User: The target is the bacterial endodeoxyribonuclease RusA: MSMIDMIELTMPWPPRVLLPNVKSHWAVKARAVKQYREACYFQALEQGARGWTEDGLISFHLVFYPPDKRVRDDDGMISAFKHGRDGIADALKINDHRFRTTFDIAPTKGGMVKVVMRGIDA
The starting nanobody, numbered sequentially along its chain: EVQLVESGGGLVQPGGSLRLSCAASGRTDNVFFMGWYRQAPGKGRELVAGIGKRNGYKGYADSVKGRFTISRDNAKNTLYLQMNSLRPEDTAVYYCAFYVWDGSSRRNSPRIYWGQGTLVTVSS

Here is the predicted structure of the unmutated complex.
């Protein structure tokens, strides 16, 4: 009987400039991508996500807790968080192609993204 | 709200040692990561060493592993970088950085606070 590993992380909300519909200078967006990816990398390490030893696919479930009541495109939120996902993959030392992403949107609670990762049985 | 003051830089011969200090003041409650970065002339700023606030995990750039040691004194709110076996390629302005994030705040992105930097020159 195999144990299914689970890692649960809390990540900062992505900056608005990372939303695909927000227009900004390319250099501003590039800096924001780098900074957000690094922040999520360090948050993952601080929360104990330093490696993933099992092979196979990983369920990557996102719960978005928006910072305010503004209407947001769910595809846009997932797209903006991709850079945070890259940071988590960096911390786990794995290719992000292994992730299978699902999501929910929670009531507004202060701007964060909860991430639950679990190995997938085929 | 976090103020950082670096000290300990200077001129040193190859093979020498220096200890950098970063004194932090202000609101440090939501700091989750602290690091030393450096910027050589004409190059980008790069992470040299980092330490996690809660769990104390330490990470180093490959170019400094075995030579540099990051540490902290939580009682003094001070971050240290012990630099041994210094080489001319370590010459750079060294910056302390504190990453701050309050998940319950209306601010929805981490903030990074930087010191003003301290120059390290390694030359014979």
């Amino acid at each position: 009987m195999s144990m299914i590993d689970m890692i649960e992380l809390t990540m900062p909300w992505p900056p608005r400039v990372l939303l695909p519909n927000v227009k900004s200078h390319w250099a501003v967006k590039a800096r924001a991508v780098k900074q957000y990816r690094e922040a999520c990398y360090f948050q993952a390490l601080e929360q104990g996500a330093r490696g993933w030893t099992e092979d196979g696919l990983i369920s990557f479930h996102l719960v978005f807790y928006p910072p305010d009541k503004r209407v947001r495109d769910d595809d846009g939120m997932i797209s903006a968080f991709k850079h945070g996902r890259d940071g988590i993959a960096d911390a786990l030392k794995i290719n992000d192609h292994r992730f299978r992403t699902t999501f929910d949107i929670a009531p507004t609670k202060g701007g964060m993204v909860k991430v639950v990762m679990r190995g997938i049985d085929a | 709200e976090v103020q950082l003051v670096e000290s300990g830089g200077g001129l040193v011969q190859p093979g020498g040692s220096l200890r950098l200090s970063c004194a932090a003041s202000g609101r440090t409650d939501n700091v989750f990561f602290m690091g030393w970065y450096r910027q050589a002339p004409g190059k980008g700023r790069e992470l040299v060493a980092g330490i996690g606030k809660r769990n104390g995990y330490k990470g180093y750039a490959d170019s400094v592993k075995g030579r540099f040691t990051i540490s902290r004194d939580n009682a003094k709110n001070t971050l240290y970088l012990q630099m041994n076996s210094l080489r001319p390629e370590d010459t750079a302005v060294y910056y302390c950085a504190f990453y701050v994030w309050d998940g319950s705040s209306r601010r929805n992105s981490p903030r990074i606070y930087w010191g003003q930097g301290t120059l390290v020159t390694v030359s014979s």

Expert: All structures and changes in binding described here are computed predictions, not measurements.

User: The first candidate is F33V/R54S/G103R/I112E. What does it do?

Expert: Binder F33 rests on target F42, R54 lies against target E46 with a backbone hydrogen bond, G103 grazes target G110 and G111, and I112 touches target Q35. The set is predicted to be strongly deleterious. No reliable pose emerges, and the four substitutions cannot be judged separately.

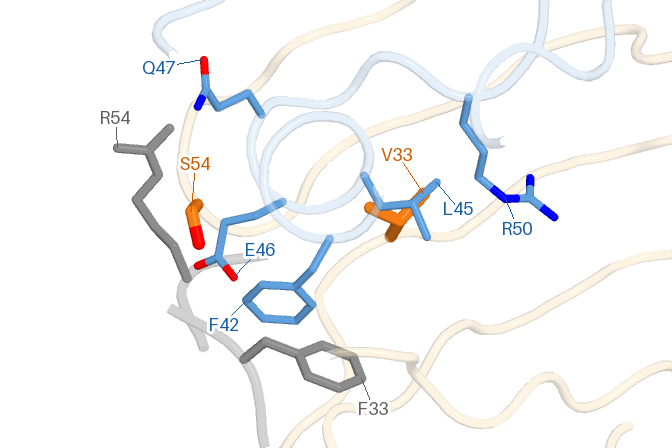
R54S and F33V near target F42, L45 and E46, with old side chains gray, new ones orange and target residues blue. The close-ups each come from a single predicted structure, whose polar contacts are dashed; the discussion ignores those that don't recur across predictions.

User: What about N108F in CDR3?

Expert: N108 touches target W13 and P67, and its backbone hydrogen-bonds to that of W13. The prediction is strongly deleterious, with no dependable pose. A bulky ring may not fit the loop as it sits in this design.

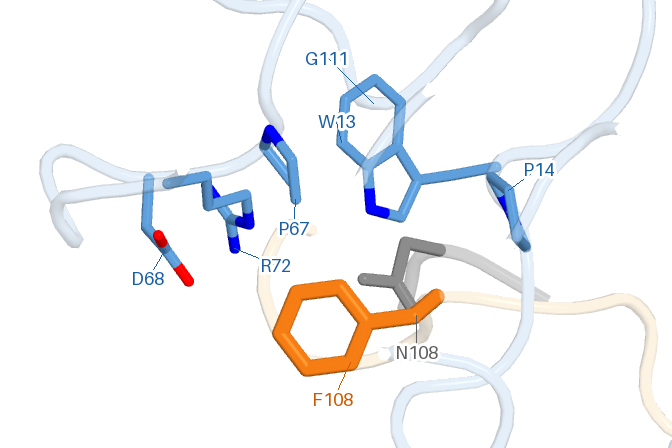
N108F beside target W13, P67 and G111.

User: And F32R/G52L/R54Y/N55L?

Expert: F32 touches target Q43. G52 skims target E46, R54 and N55 hydrogen-bond to it, and N55 also bonds to the backbone of target L45. These substitutions are predicted to be strongly deleterious, leaving the pose uncertain. Disrupting CDR2's polar contacts is a plausible cause, though nothing isolates it.

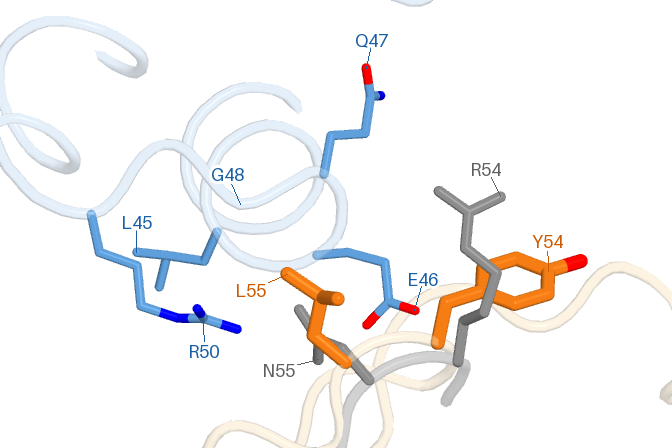
N55L and R54Y laid onto the earlier pose, near target L45, E46 and R50.

User: How does F32L fare alone?

Expert: F32, in CDR1, leans on target Q43. Leucine is predicted to be deleterious in this background. Without a trustworthy pose, I can only suggest that this design relies on the ring's broader surface.

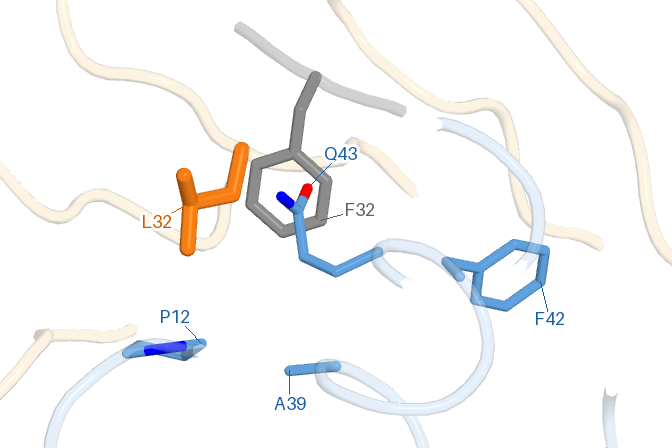
F32L with target A39, F42 and Q43.

User: What happens with P110F?

Expert: P110, in CDR3, sits against target P12 and A39. The substitution is predicted to be neutral and is not kept. Phenylalanine holds those contacts and adds target Q35 and Y36, but binder W101 loses target M11 and M112, and N55 fits less closely against target E46. Gains and losses seem to cancel.

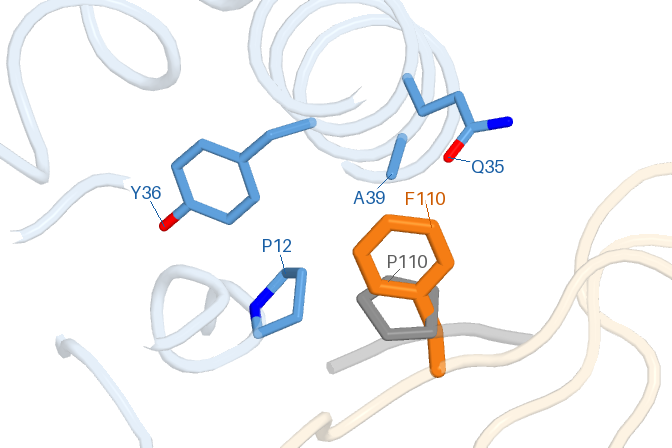
P110F among target P12, Q35, Y36 and A39.

User: What does Y99D do?

Expert: Y99, also in CDR3, hydrogen-bonds to target E38 and covers target A39 and F42. Aspartate is predicted to be strongly deleterious, and no clear pose remains. It removes a large nonpolar surface and probably brings a negative charge near the acidic E38.

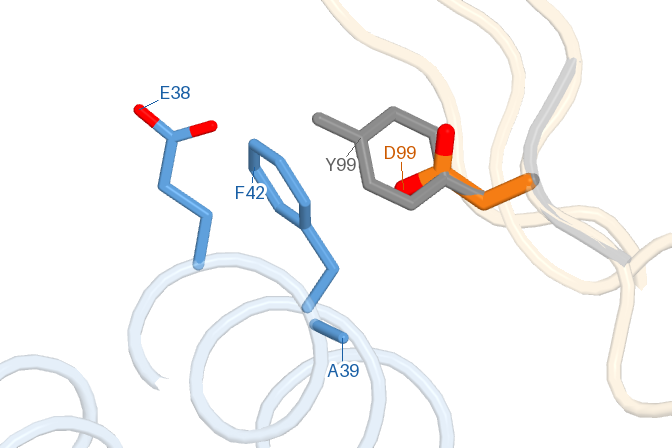
Y99D laid onto the earlier pose, near target E38, A39 and F42.

User: And R54N in CDR2?

Expert: R54 lies along target E46 and bonds to it through the backbone. The predicted effect is deleterious, with the pose unresolved. Asparagine could still make a backbone bond, so arginine's length or positive charge may be what is missed.

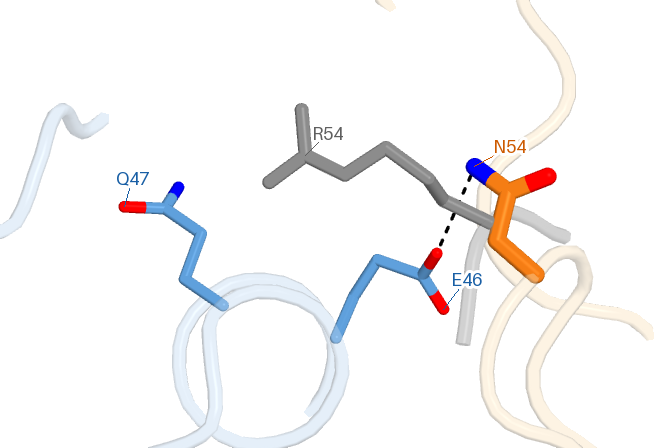
R54N next to target E46 and Q47.

User: What about N108L?

Expert: This replaces the asparagine that meets target W13 and P67. It is predicted to be strongly deleterious, and the binder finds no convincing placement. Since phenylalanine behaves similarly, the starting loop may need a small polar residue here.

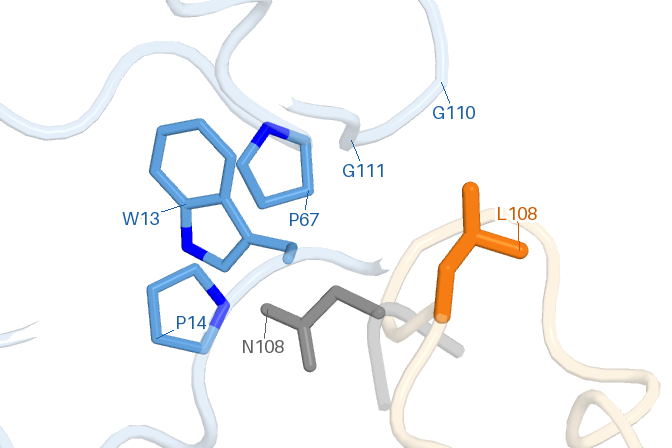
N108L near target W13, P67 and G111.

User: How about R54Q?

Expert: It again replaces the arginine lying against target E46. Glutamine is predicted to be strongly deleterious, without a reliable pose. Being longer than asparagine does not help, which points toward charge, though it does not explain why glutamine fares worse.

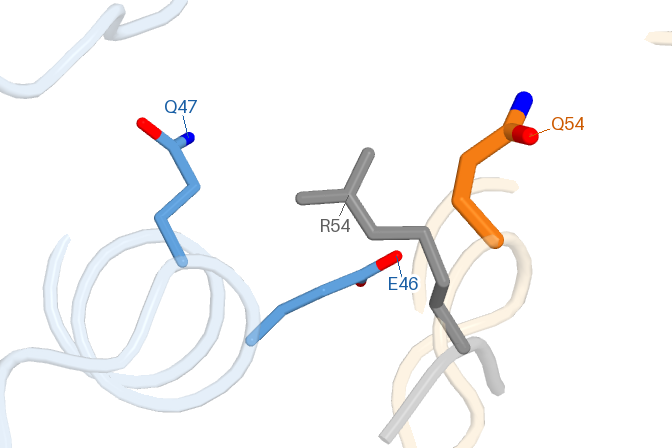
R54Q next to target E46 and Q47.

User: What does G52T do?

Expert: G52, in CDR2, only brushes target E46. Threonine is predicted to be strongly beneficial, making this the running best. It nestles against target L45 and E46 and hydrogen-bonds to E46. It likely fills space that glycine leaves empty, offering both a methyl group for packing and a hydroxyl suited to the glutamate.

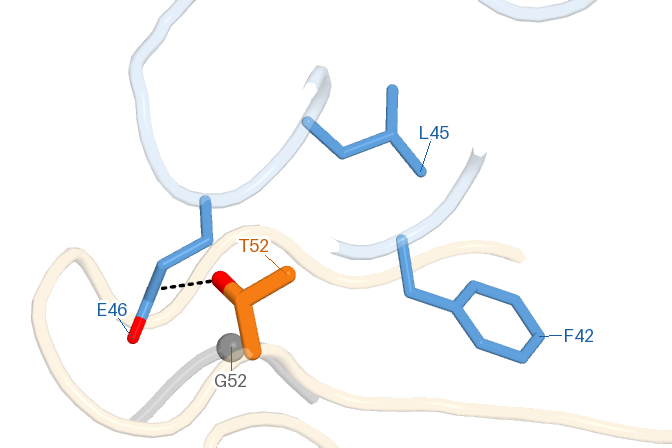
G52T with target F42, L45 and E46.

User: With T52 in place, what about F33L/R54N/G103S/S109W?

Expert: F33 rests on target F42, R54 on E46, and G103 grazes G110. Binder S109 touches target P15 and bonds to the backbone of W13. Together they are predicted to be deleterious. L33 and N54 keep their partners, with N54 adding a hydrogen bond, and S103 stays peripheral. W109 spreads over target P12, P15, Q35 and Y36 but loses the W13 bond, while binder T52 and N55 let go of target L45. Those losses may outweigh the added surface, but no single substitution can be blamed.

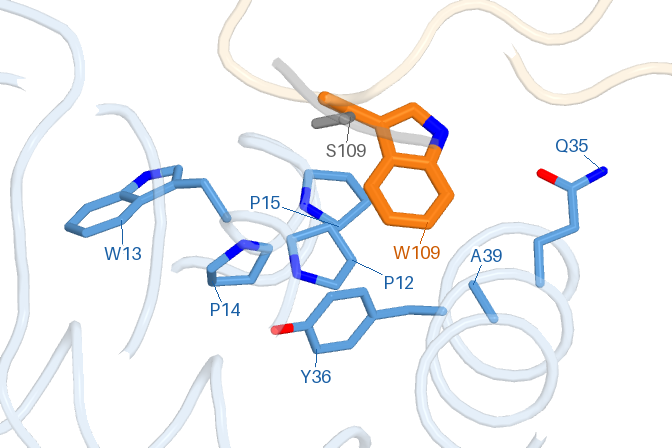
S109W among target P12, W13, P15, Q35 and Y36.

User: And F32I?

Expert: In the running best, F32 spans target A39, F42 and Q43. A deleterious effect is predicted. Isoleucine reaches only Q43, and the pose shifts. The framework gains contacts with target K34 and E38, but CDR2 releases target L45 and binder Y99 leaves target F42. The ring seems to help seat this version of the binder.

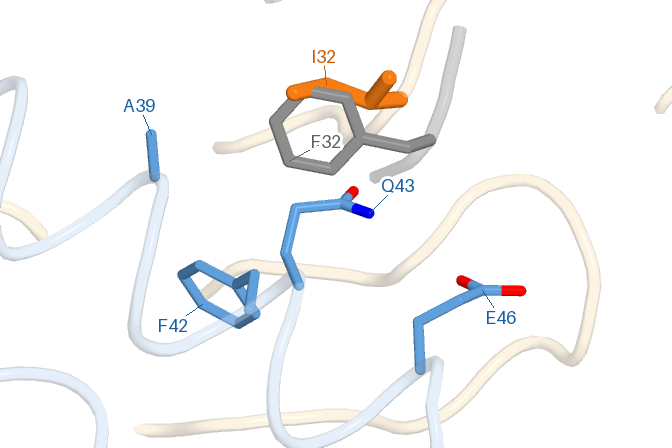
F32I beside target A39, F42 and Q43.

User: What happens with Y99N?

Expert: Y99 still bonds to target E38 and covers A39 and F42. The substitution is predicted to be deleterious. Asparagine only just reaches F42, and binder I112 loses target Q35. With no negative charge introduced this time, the result suggests that tyrosine's size matters.

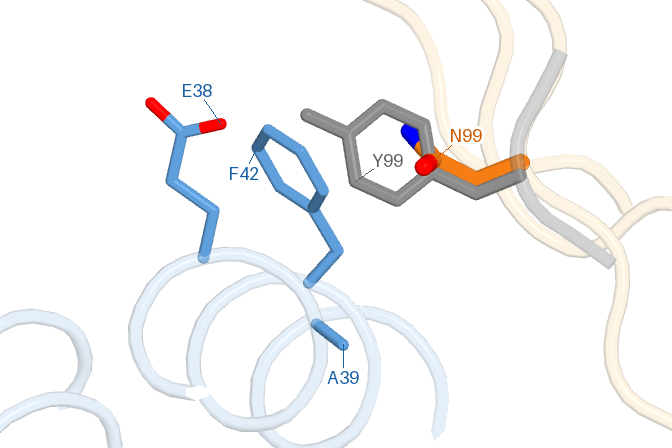
Y99N near target E38, A39 and F42.

User: How does F33V/T52R/S105Y/P110V fare?

Expert: F33 touches target F42, T52 meets L45 and bonds to E46, and P110 sits on P12 and A39. Binder S105 has no steady partner. The combination is predicted to be strongly deleterious, with no credible pose. Arginine may be too large for threonine's niche, although F33V also appears in an earlier candidate that loses its pose.

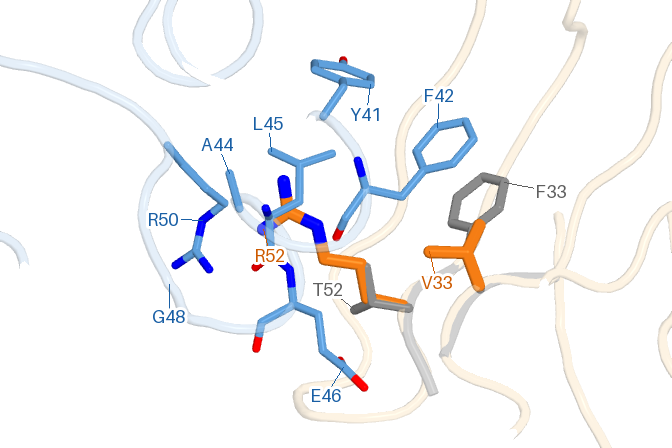
T52R and F33V laid onto the earlier pose, near target F42, L45 and E46.

User: What about F32L/R106S/N108F/P110F?

Expert: F32 spans target A39, F42 and Q43, and R106 has no lasting contact. N108 now touches target P67 and G111 and bonds to the backbone of G110, while binder P110 meets target P12 and A39. This set is predicted to be beneficial and becomes the running best.

The pose shifts. L32 touches target Q43 and makes a backbone hydrogen bond to it, and S106 grazes P67. F108 lies on target G110, G111 and M112, and binder F110 covers target P12, P15, Q35, Y36 and A39. Binder F33 and Y37 gain target E38, while CDR2 releases L45. Alone in the starting design, F32L and N108F are predicted to be deleterious and P110F neutral, so their value probably depends on one another, on S106 or on T52.

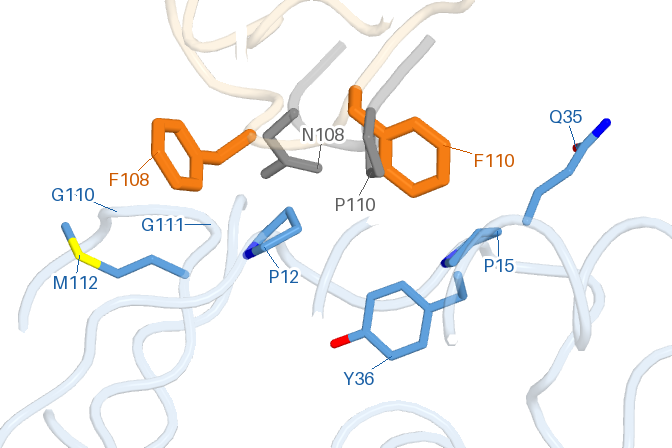
N108F and P110F with target P12, Y36, G111 and M112.

User: From there, what does W101Q do?

Expert: W101, in CDR3, lies on target M11 and P12. Glutamine is predicted to be beneficial, so it joins the running best. Q101 has no steady contact, but binder F108 now covers target T10, M11 and P12, while a few contacts elsewhere lapse. Removing the tryptophan apparently frees this patch for the phenylalanine.

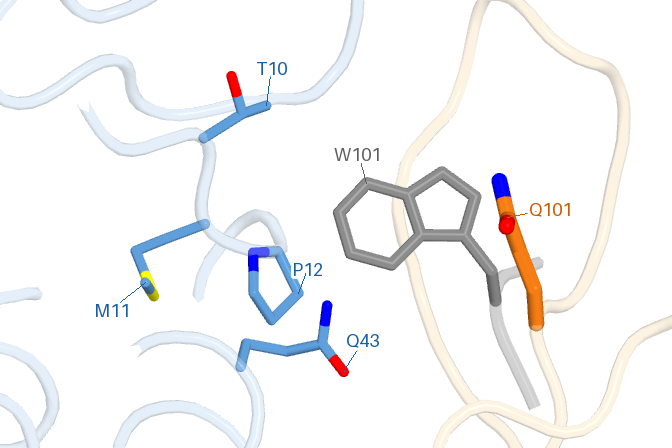
W101Q near target T10, M11, P12 and Q43.

User: And S106D?

Expert: S106 only skims target G110. The change is predicted to be neutral, so serine stays. Aspartate merely grazes target P67, and a position this peripheral probably has little influence.

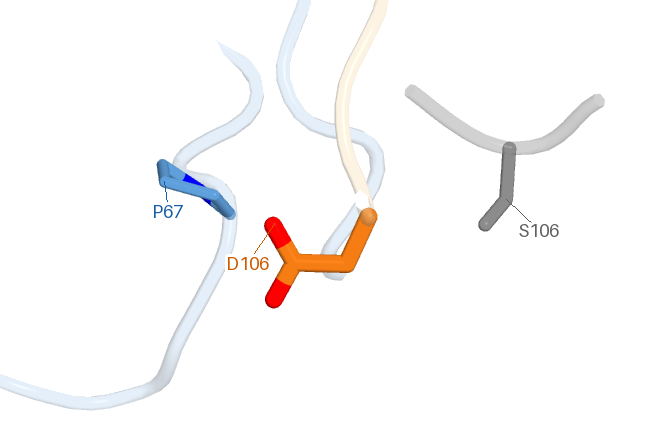
S106D near target P67, with the old binder laid onto the new pose.

User: What about Y57T/Y99L/S106N/F108S?

Expert: Y57 touches target L45 and R50 and hydrogen-bonds to R50, Y99 rests on A39, and S106 skims G110. Binder F108 covers target T10, M11, P12 and Q43, with backbone bonds to W13 and G111. The prediction is strongly deleterious, and the running best stands.

T57 meets target L45 and E46 but loses R50, L99 keeps A39, and N106 grazes P67. S108 trades all of phenylalanine's contacts for a backbone bond to target R16. Binder R54 gains a salt bridge to target E46, but K53 and N55 lose bonds to it. Losing the ring at 108 is a likely contributor, though it is not isolated.

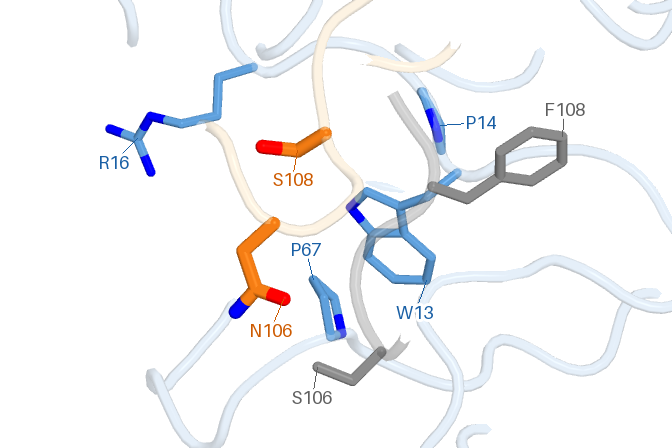
F108S and S106N near target W13, R16 and P67, with the old binder laid onto the new pose.

User: Which design is best overall?

Expert: The one carrying F32L/G52T/W101Q/R106S/N108F/P110F, which is predicted to bind far better than the start, with a confidently modelled interface: EVQLVESGGGLVQPGGSLRLSCAASGRTDNVLFMGWYRQAPGKGRELVAGITKRNGYKGYADSVKGRFTISRDNAKNTLYLQMNSLRPEDTAVYYCAFYVQDGSSSRFSFRIYWGQGTLVTVSS

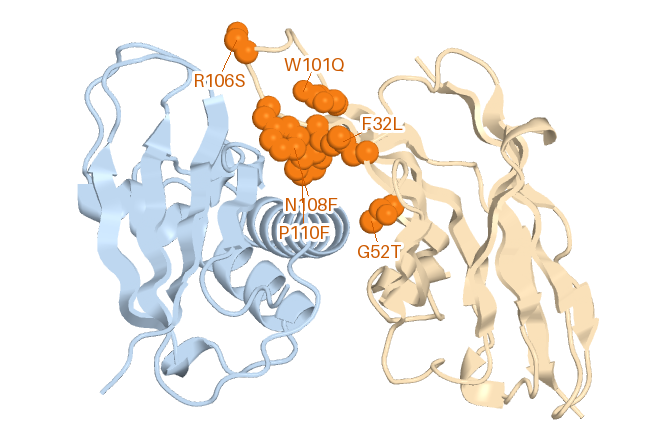
The final complex, with the target pale blue, the binder pale orange and side chains that differ from the start as orange spheres.

User: What does this target want from a binder?

Expert: The predictions favor a polar grip on target E46. Binder T52 gives the clearest single gain, supplying a compact hydrogen-bonding side chain beside the bonds from K53, R54 and N55. Arginine is preferred to asparagine or glutamine at 54, and Y57 extends the contact to target L45 and R50.

They also favor large nonpolar side chains along the target helix around A39 and F42, supplied by binder F33, L47 and Y99. Short polar or acidic residues at 99 are best avoided.

In CDR3, the favored arrangement has F108 over target T10 to P12 and F110 against target P12, Y36 and A39, with glutamine at 101 apparently leaving room. Position 106 accepts serine or aspartate. The phenylalanines and L32 are favored only as part of a combination, so avoid assuming they help individually, or placing two bulky side chains where they compete for the same patch.